Mutational analysis of a minibinder against MqsA

The target was the antitoxin MqsA from Escherichia coli.

Target sequence: MKCPVCHQGEMVSGIKDIPYTFRGRKTVLKGIHGLYCVHCEESIMNKEESDAFMAQVKAFRASVNAETVAPEFIVKVRKKLSLTQKEASEIFGGGVNAFSRYEKGNAQPHPSTIKLLRVLDKHPELLNEIR

Starting binder sequence: DLRHDIYIEVKSAINRKAKSFEQYEELMKELRKALKTSKDAEAAYEATKSILKELGVKELPVMQ

This is the structural model for those sequences.
């Protein structure tokens, strides 16, 4: 079948690994079934193939979104832990002004710091294990 | 970027809901044009709304 978009290549049934980027984070979506043009990068998918593709996309988006936090959440957790911005920066790292930048929306914490803040939001007593 | 995510989601909708190969061709051509002629992601989304309306799609998840 001739490609319906470029009109130059044949559409060939196959499986490809597709690079994907979301909010600056990169992955490779594995095992994507479809008809692929040999000339351009166009693809055709049936309903089941499209659903499987979008399921991988949605899963990656969810993992990336879990790695970011609102400044308001960061303020909430810091205050729950009874920490100043300076104390929080010393405990969690990122430099002396890190929490000032996070709480102004000028930077995001490292993903490991975000995960730790989420744990401490639920279990503030665990702060004693890392100070 | 957001423009690429708009492309992916609209193309997924076309793949799922186009009723003929002719409609698929027409809508993909419109999608590529909308993305090529738009200056930013918001303009691109606005330009794809006629495609989404034809397919019965209200909004894209990535646009929230």
């Amino acid at each position: 079948m001739k490609c319906p978009v470029c009109h130059q290549g044949e559409m060939v049934s196959g499986i490809k690994d597709i690079p994907y980027t979301f909010r600056g984070r990169k992955t490779v979506l594995k095992g994507i079934h479809g008809l692929y043009c040999v000339h351009c990068e166009e693809s055709i998918m049936n309903k089941e193939e499209s659903d499987a593709f979008m399921a991988q996309v949605k899963a990656f988006r969810a993992s990336v979104n879990a790695e970011t936090v609102a400044p308001e959440f960061i303020v909430k957790v810091r205050k729950k832990l009874s920490l100043t911005q300076k104390e929080a920066s010393e405990i969690f790292g990122g430099g002396v002004n890190a929490f000032s930048r996070y709480e102004k929306g000028n930077a995001q914490p490292h993903p490991s710091t975000i995960k730790l803040l989420r744990v401490l939001d639920k279990h503030p007593e665990l702060l004693n294990e890392i100070r | 970027d957001l423009r690429h995510d708009i492309y992916i989601e609209v193309k997924s909708a076309i793949n799922r809901k186009a009723k003929s190969f002719e409609q698929y061709e027409e809508l993909m051509k419109e999608l590529r044009k909308a993305l090529k002629t738009s200056k930013d992601a918001e303009a691109a989304y606005e330009a794809t709304k006629s495609i989404l309306k034809e397919l019965g799609v209200k909004e894209l998840p990535v646009m929230q």

Every structure and outcome described here reflects a computational prediction of the interface rather than a laboratory measurement.

(1) Under D5W/S12N, the interface with the target was predicted to become much weaker than in the starting design, which served as the initial reference. Both positions lay in the binder's first helix. There, D5 had rested against target Y20, hydrogen bonded to it and formed a salt bridge with target R61, while binder S12 had hydrogen bonded to target S50 and touched target M54. The mutant could not be placed reliably on the target, so its contacts were unknown. A bulky, neutral tryptophan could not have kept the salt bridge, but the effects of the two mutations were not separable.

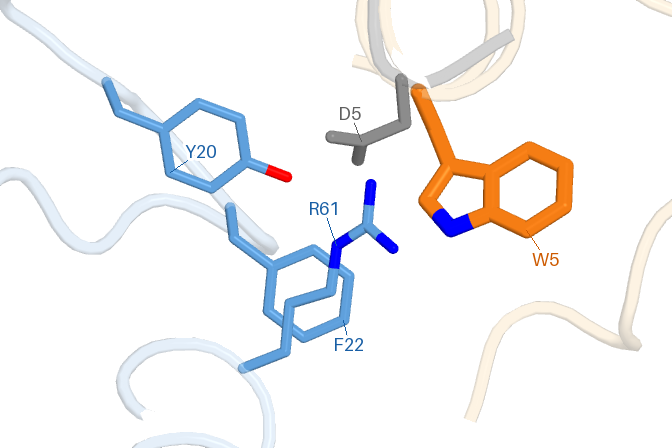
Binder mutation D5W beside target Y20, F22 and R61, with the old side chain in gray, the new one in orange and target residues in blue. Dashes in these pictures mark polar contacts in a single prediction; a bond that most other predictions lack is treated as absent in the text.

(2) After D5Y alone, predicted binding of the target deteriorated sharply, and again no dependable arrangement of the complex emerged. A change at binder position 5 was therefore enough to disrupt the modelled interface. Tyrosine can form hydrogen bonds, but it is uncharged and far larger than aspartate, which suggested that the site beside target Y20 and R61 favored a compact, negative group.

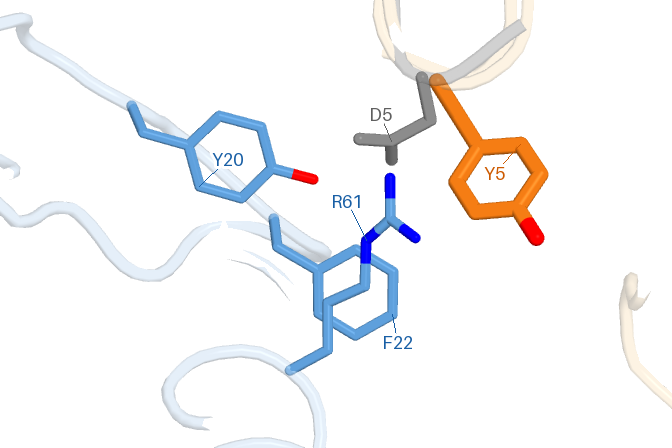
Binder mutation D5Y with target Y20, F22 and R61.

(3) Against the target, the E9D/R16Q form was predicted to perform better than the reference. In the binder's first helix, the shorter D9 preserved the salt bridge that E9 had made with target R61, and Q16 replaced the arginine's salt bridge to target D51 with a hydrogen bond. Elsewhere, binder D5 gained close contact with target F22 and R61, and binder P61 with target K58. The shorter side chains may have let the helix settle more snugly, although neither mutation could be credited alone. This mutant became the reference.

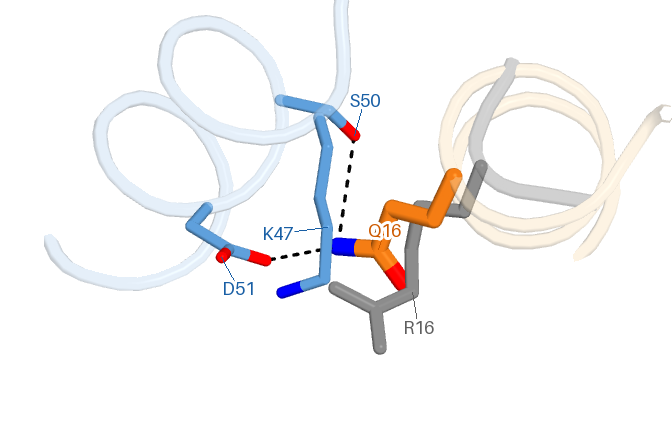
Binder mutation R16Q with target K47, S50 and D51.

(4) The complex formed by the binder bearing D9E/V62I was expected to be far looser than with the reference. The restored binder E9 still paired with target R61, and in the binder's C-terminal loop I62 reached target F22 as well as R61, where valine had met only the latter. Binder H4 gained contact with target Y20, but binder D5 lost its packing against target F22 and R61, and binder N15 lost its contact with target M45. Two larger side chains near target R61 may have shifted the helix, though the contacts did not readily explain so large a decline.

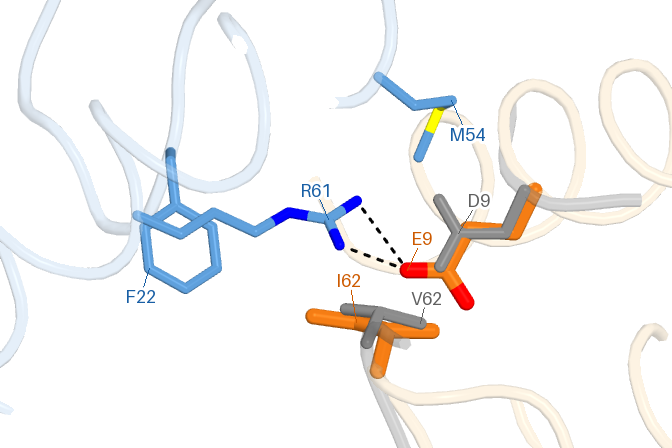
Binder mutations D9E/V62I with target F22, M54 and R61.

(5) With S12A, the modelled interface became stronger. Alanine at this first-helix position kept the contact with target M54 and gave up the serine's hydrogen bond to target S50. That bond thus appeared dispensable. Alanine favors helix formation more than serine does, and its methyl group suits a methionine neighbor without burying a hydroxyl, so either property could have contributed. S12A was carried forward, and the reference now held E9D/S12A/R16Q.

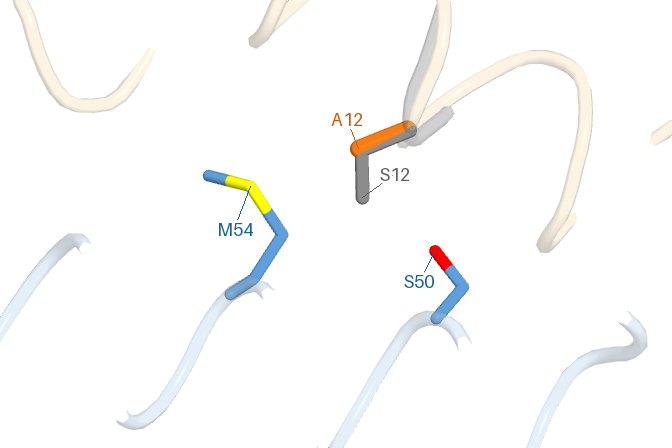
Binder mutation S12A with target S50 and M54.

(6) Computed binding after D5L/D9Q/A12I/Q16S deteriorated severely. In the reference, binder D5 and D9 had both formed salt bridges with target R61, binder A12 had lain against target M54, and binder Q16 had hydrogen bonded to target S50 and D51. The mutant's position on the target was too uncertain for new contacts to be read. Removing both acidic partners of target R61 was a plausible cause, but the added bulk at position 12 and the shorter reach at position 16 could also have mattered.

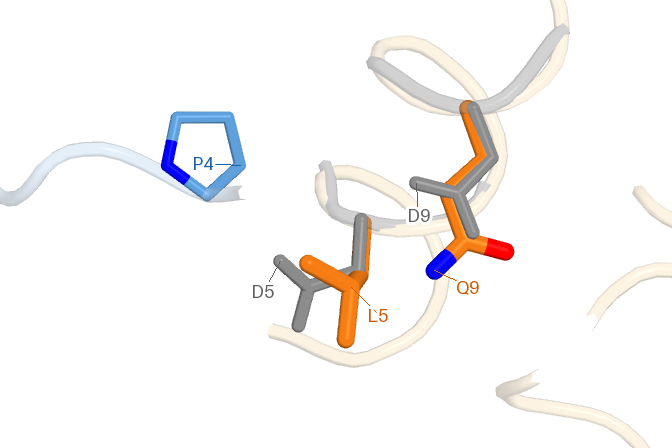
Binder mutations D5L/D9Q with target P4, the old binder being superimposed on the new pose.

(7) The D5L/A12H/Y24V/E25V form performed far worse than the reference in the prediction. Besides altering the first-helix residues facing target Y20, R61 and M54, it changed the binder's second helix. There, Y24 had touched target I44 and hydrogen bonded to the backbone of target S43, and E25 had rested on target P4. No trustworthy placement was obtained. Leucine and valine could not reproduce the side-chain hydrogen bonds of binder D5 and Y24. D5L, shared with the preceding mutant, was a natural suspect, but neither mutant isolated it.

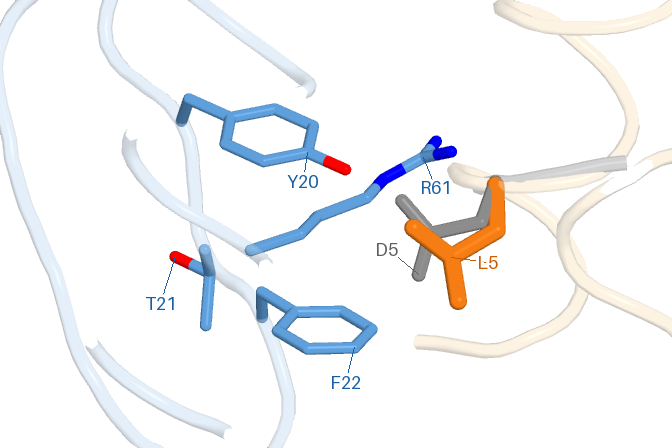
Binder mutation D5L with target Y20, T21, F22 and R61.

(8) The complex with the binder bearing P61Y was predicted to be looser than with the reference. Tyrosine at this loop position leaned on target K58, as proline had. Binder H4 gained contact with target Y20, while binder Q16 lost its packing against target S50. These small exchanges offered no clear explanation for the decline, and the mutant was set aside.

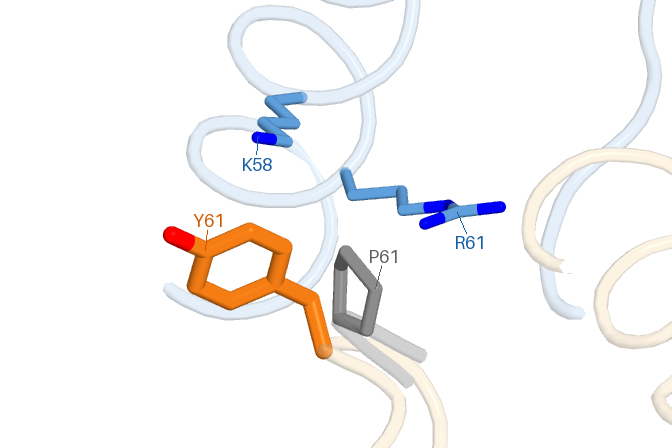
Binder mutation P61Y with target K58 and R61.

(9) Under D5K, the computed interface became much weaker. The binder's aspartate had hydrogen bonded to target Y20, touched target F22 and paired with target R61, whereas the lysine mutant had no well-defined position on the target. Lysine would have put a long, positive side chain beside a positive arginine, exchanging attraction for repulsion. Together with D5Y, this supported the inference that binder position 5 called for a small acid.

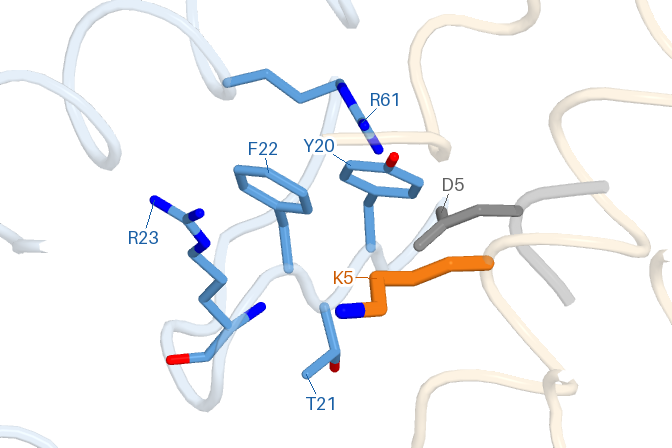
Binder mutation D5K with target Y20, T21, F22, R23 and R61.

(10) Predicted binding after M28K/V62D deteriorated greatly. M28, in the binder's second helix, had only grazed target E42, and binder V62 had lain against target R61. Each new charge might have seemed complementary to its target neighbor, yet the complex could not be modelled with confidence. Both mutations replaced a nonpolar side chain with one that is costly to remove from water, which may have disturbed the interface or the binder's own fold. Their separate contributions remained unknown.

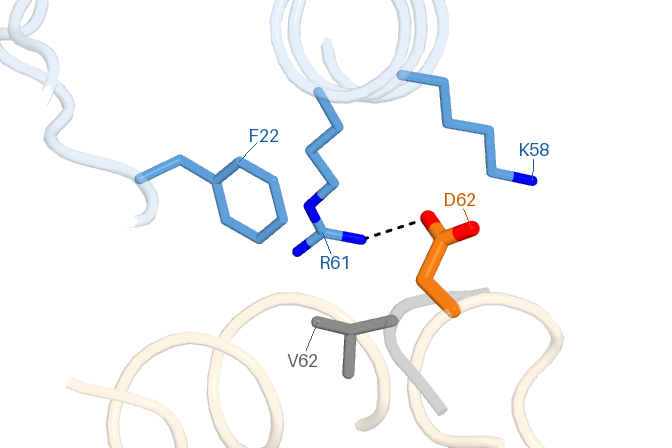
Binder mutation V62D with target F22, K58 and R61.

(11) Against the target, the D9E/N15S/Q16R/V62I form was predicted to perform on a par with the reference. Binder E9 kept the salt bridge to target R61, and binder S15 hydrogen bonded to the backbone of target M45, a residue that asparagine had simply rested against. Binder R16 exchanged glutamine's hydrogen bonds for a salt bridge to target D51 and lay along target K47, while binder I62 touched target F22 instead of R61. Binder D5, F21 and P61 lost contact with target F22, P4 and K58, respectively. Since D9E/V62I had been very unfavorable earlier, the changes at positions 15 and 16, or the A12 now present, may have compensated. The reference was retained.

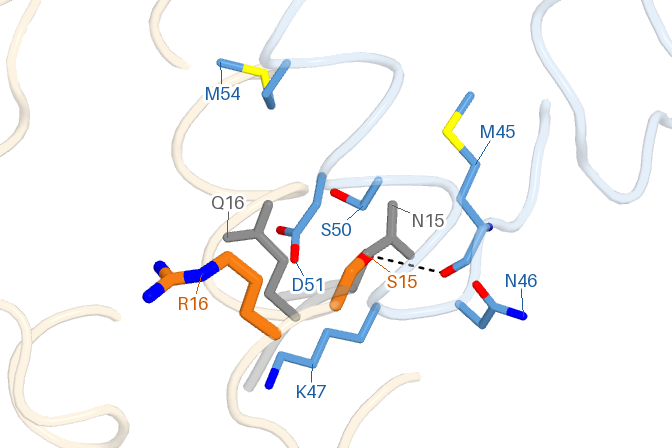
Binder mutations N15S/Q16R with target M45, N46, K47, S50, D51 and M54.

(12) The complex formed by the binder bearing I8M was expected to be about as tight as with the reference. In the first helix, I8 had nestled among target Y20, F53 and M54; methionine kept the two aromatic partners and reached target V57 in place of M54. The backbone of binder A12 gained a hydrogen bond to target S50, while binder D5 parted from target F22 and binder F21 from target P4 and I44. This hydrophobic patch apparently accepted either nonpolar side chain, and I8 was kept.

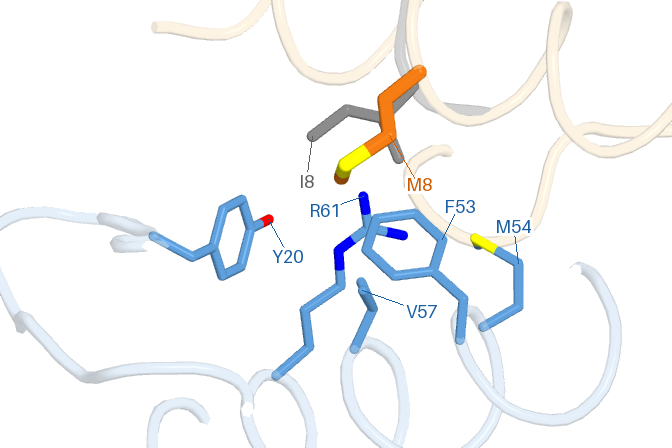
Binder mutation I8M with target Y20, F53, M54, V57 and R61.

(13) Under H4N/N15S/P61Y/V62I, the predicted interface became slightly stronger. In the binder's first helix, N4 brushed target Y20, where histidine had made no consistent contact, and S15 traded asparagine's contact with target M45 for glancing ones with target M45, N46, K47 and S50. In the binder's loop, Y61 lost proline's contact with target K58, while I62 met both target F22 and R61. Binder Q16 also gained packing against target D51, and binder F21 lost it against target P4. The wider nonpolar contact of I62 may have helped, but V62I and P61Y had each appeared in poorer mutants, so the small gain could be assigned only to the combination. All four mutations entered the reference.

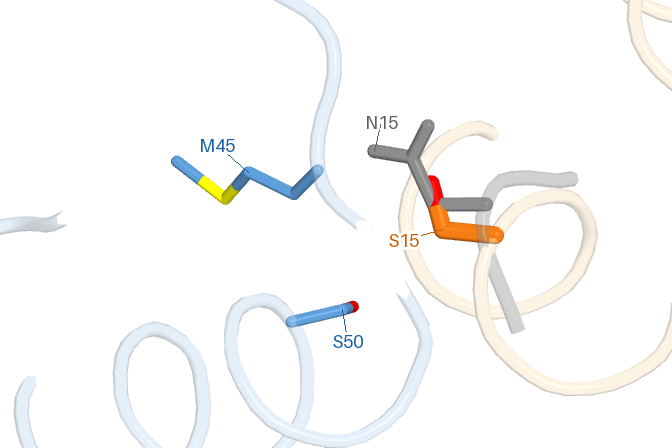
Binder mutation N15S with target M45 and S50.

(14) After D5Q, modelled binding of the target deteriorated. Binder Q5 remained well connected, hydrogen bonding to target Y20, R61 and the backbone of T21 and resting against target Y20 and F22, but the aspartate's salt bridge to target R61 was gone. Binder D1 gained a hydrogen bond to the backbone of target R23, whereas binder I8 lost contact with target F53 and binder F21 with target M1. The added hydrogen bonds seemingly could not make up for the lost charge pair and altered packing, and D5 was retained.

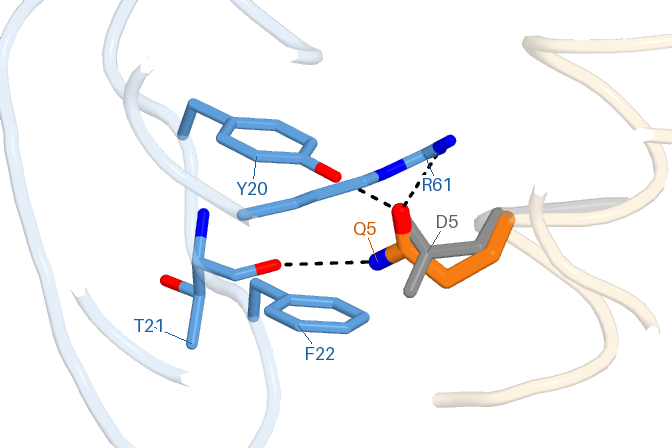
Binder mutation D5Q with target Y20, T21, F22 and R61.

The best design overall was mutant 13, which carried H4N/E9D/S12A/N15S/R16Q/P61Y/V62I relative to the start. It was predicted to perform far better than the starting binder, and its interface was modelled with confidence.

Final binder sequence: DLRNDIYIDVKAAISQKAKSFEQYEELMKELRKALKTSKDAEAAYEATKSILKELGVKELYIMQ

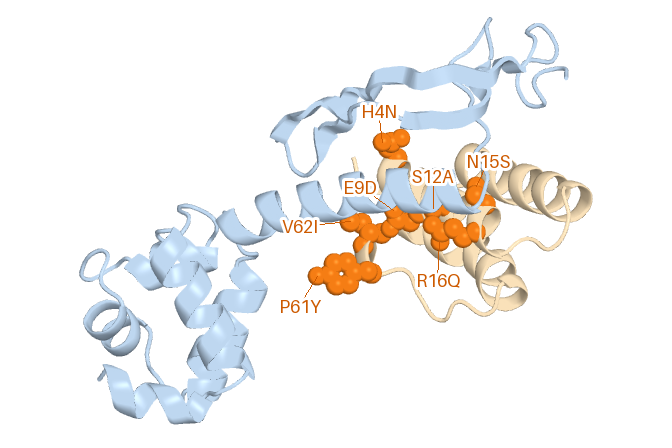
The whole final complex, with the target in pale blue, the binder in pale orange and the side chains that differ from the start as orange spheres.

Taken together, the predictions favored a binder whose first helix carried most of the interface. The clearest preference was for aspartate at binder position 5, bonded to target Y20 and R61, since every mutant that replaced it fared worse. A second acid at position 9 also paired with target R61, and the best designs combined aspartate there with glutamine at position 16, facing target S50 and D51, although neither change was tested alone. The target's hydrophobic patch of Y20, F53 and M54 suited isoleucine or methionine at binder position 8, and alanine was preferred to serine at position 12.

Around this center, the best design placed a nonpolar residue at binder position 62 against target F22 and R61. Binder Y7 and K11 made polar contacts with target E42, and K11 also with target S43, while binder F21, Y24 and R32 covered target M1, I44 and V5; none of these five binder residues was varied alone. The predictions disfavored aromatic, positive or neutral amide side chains at binder position 5. Less certainly, because the evidence came from combined mutations, they also disfavored larger residues at position 12 and charges at positions 28 and 62.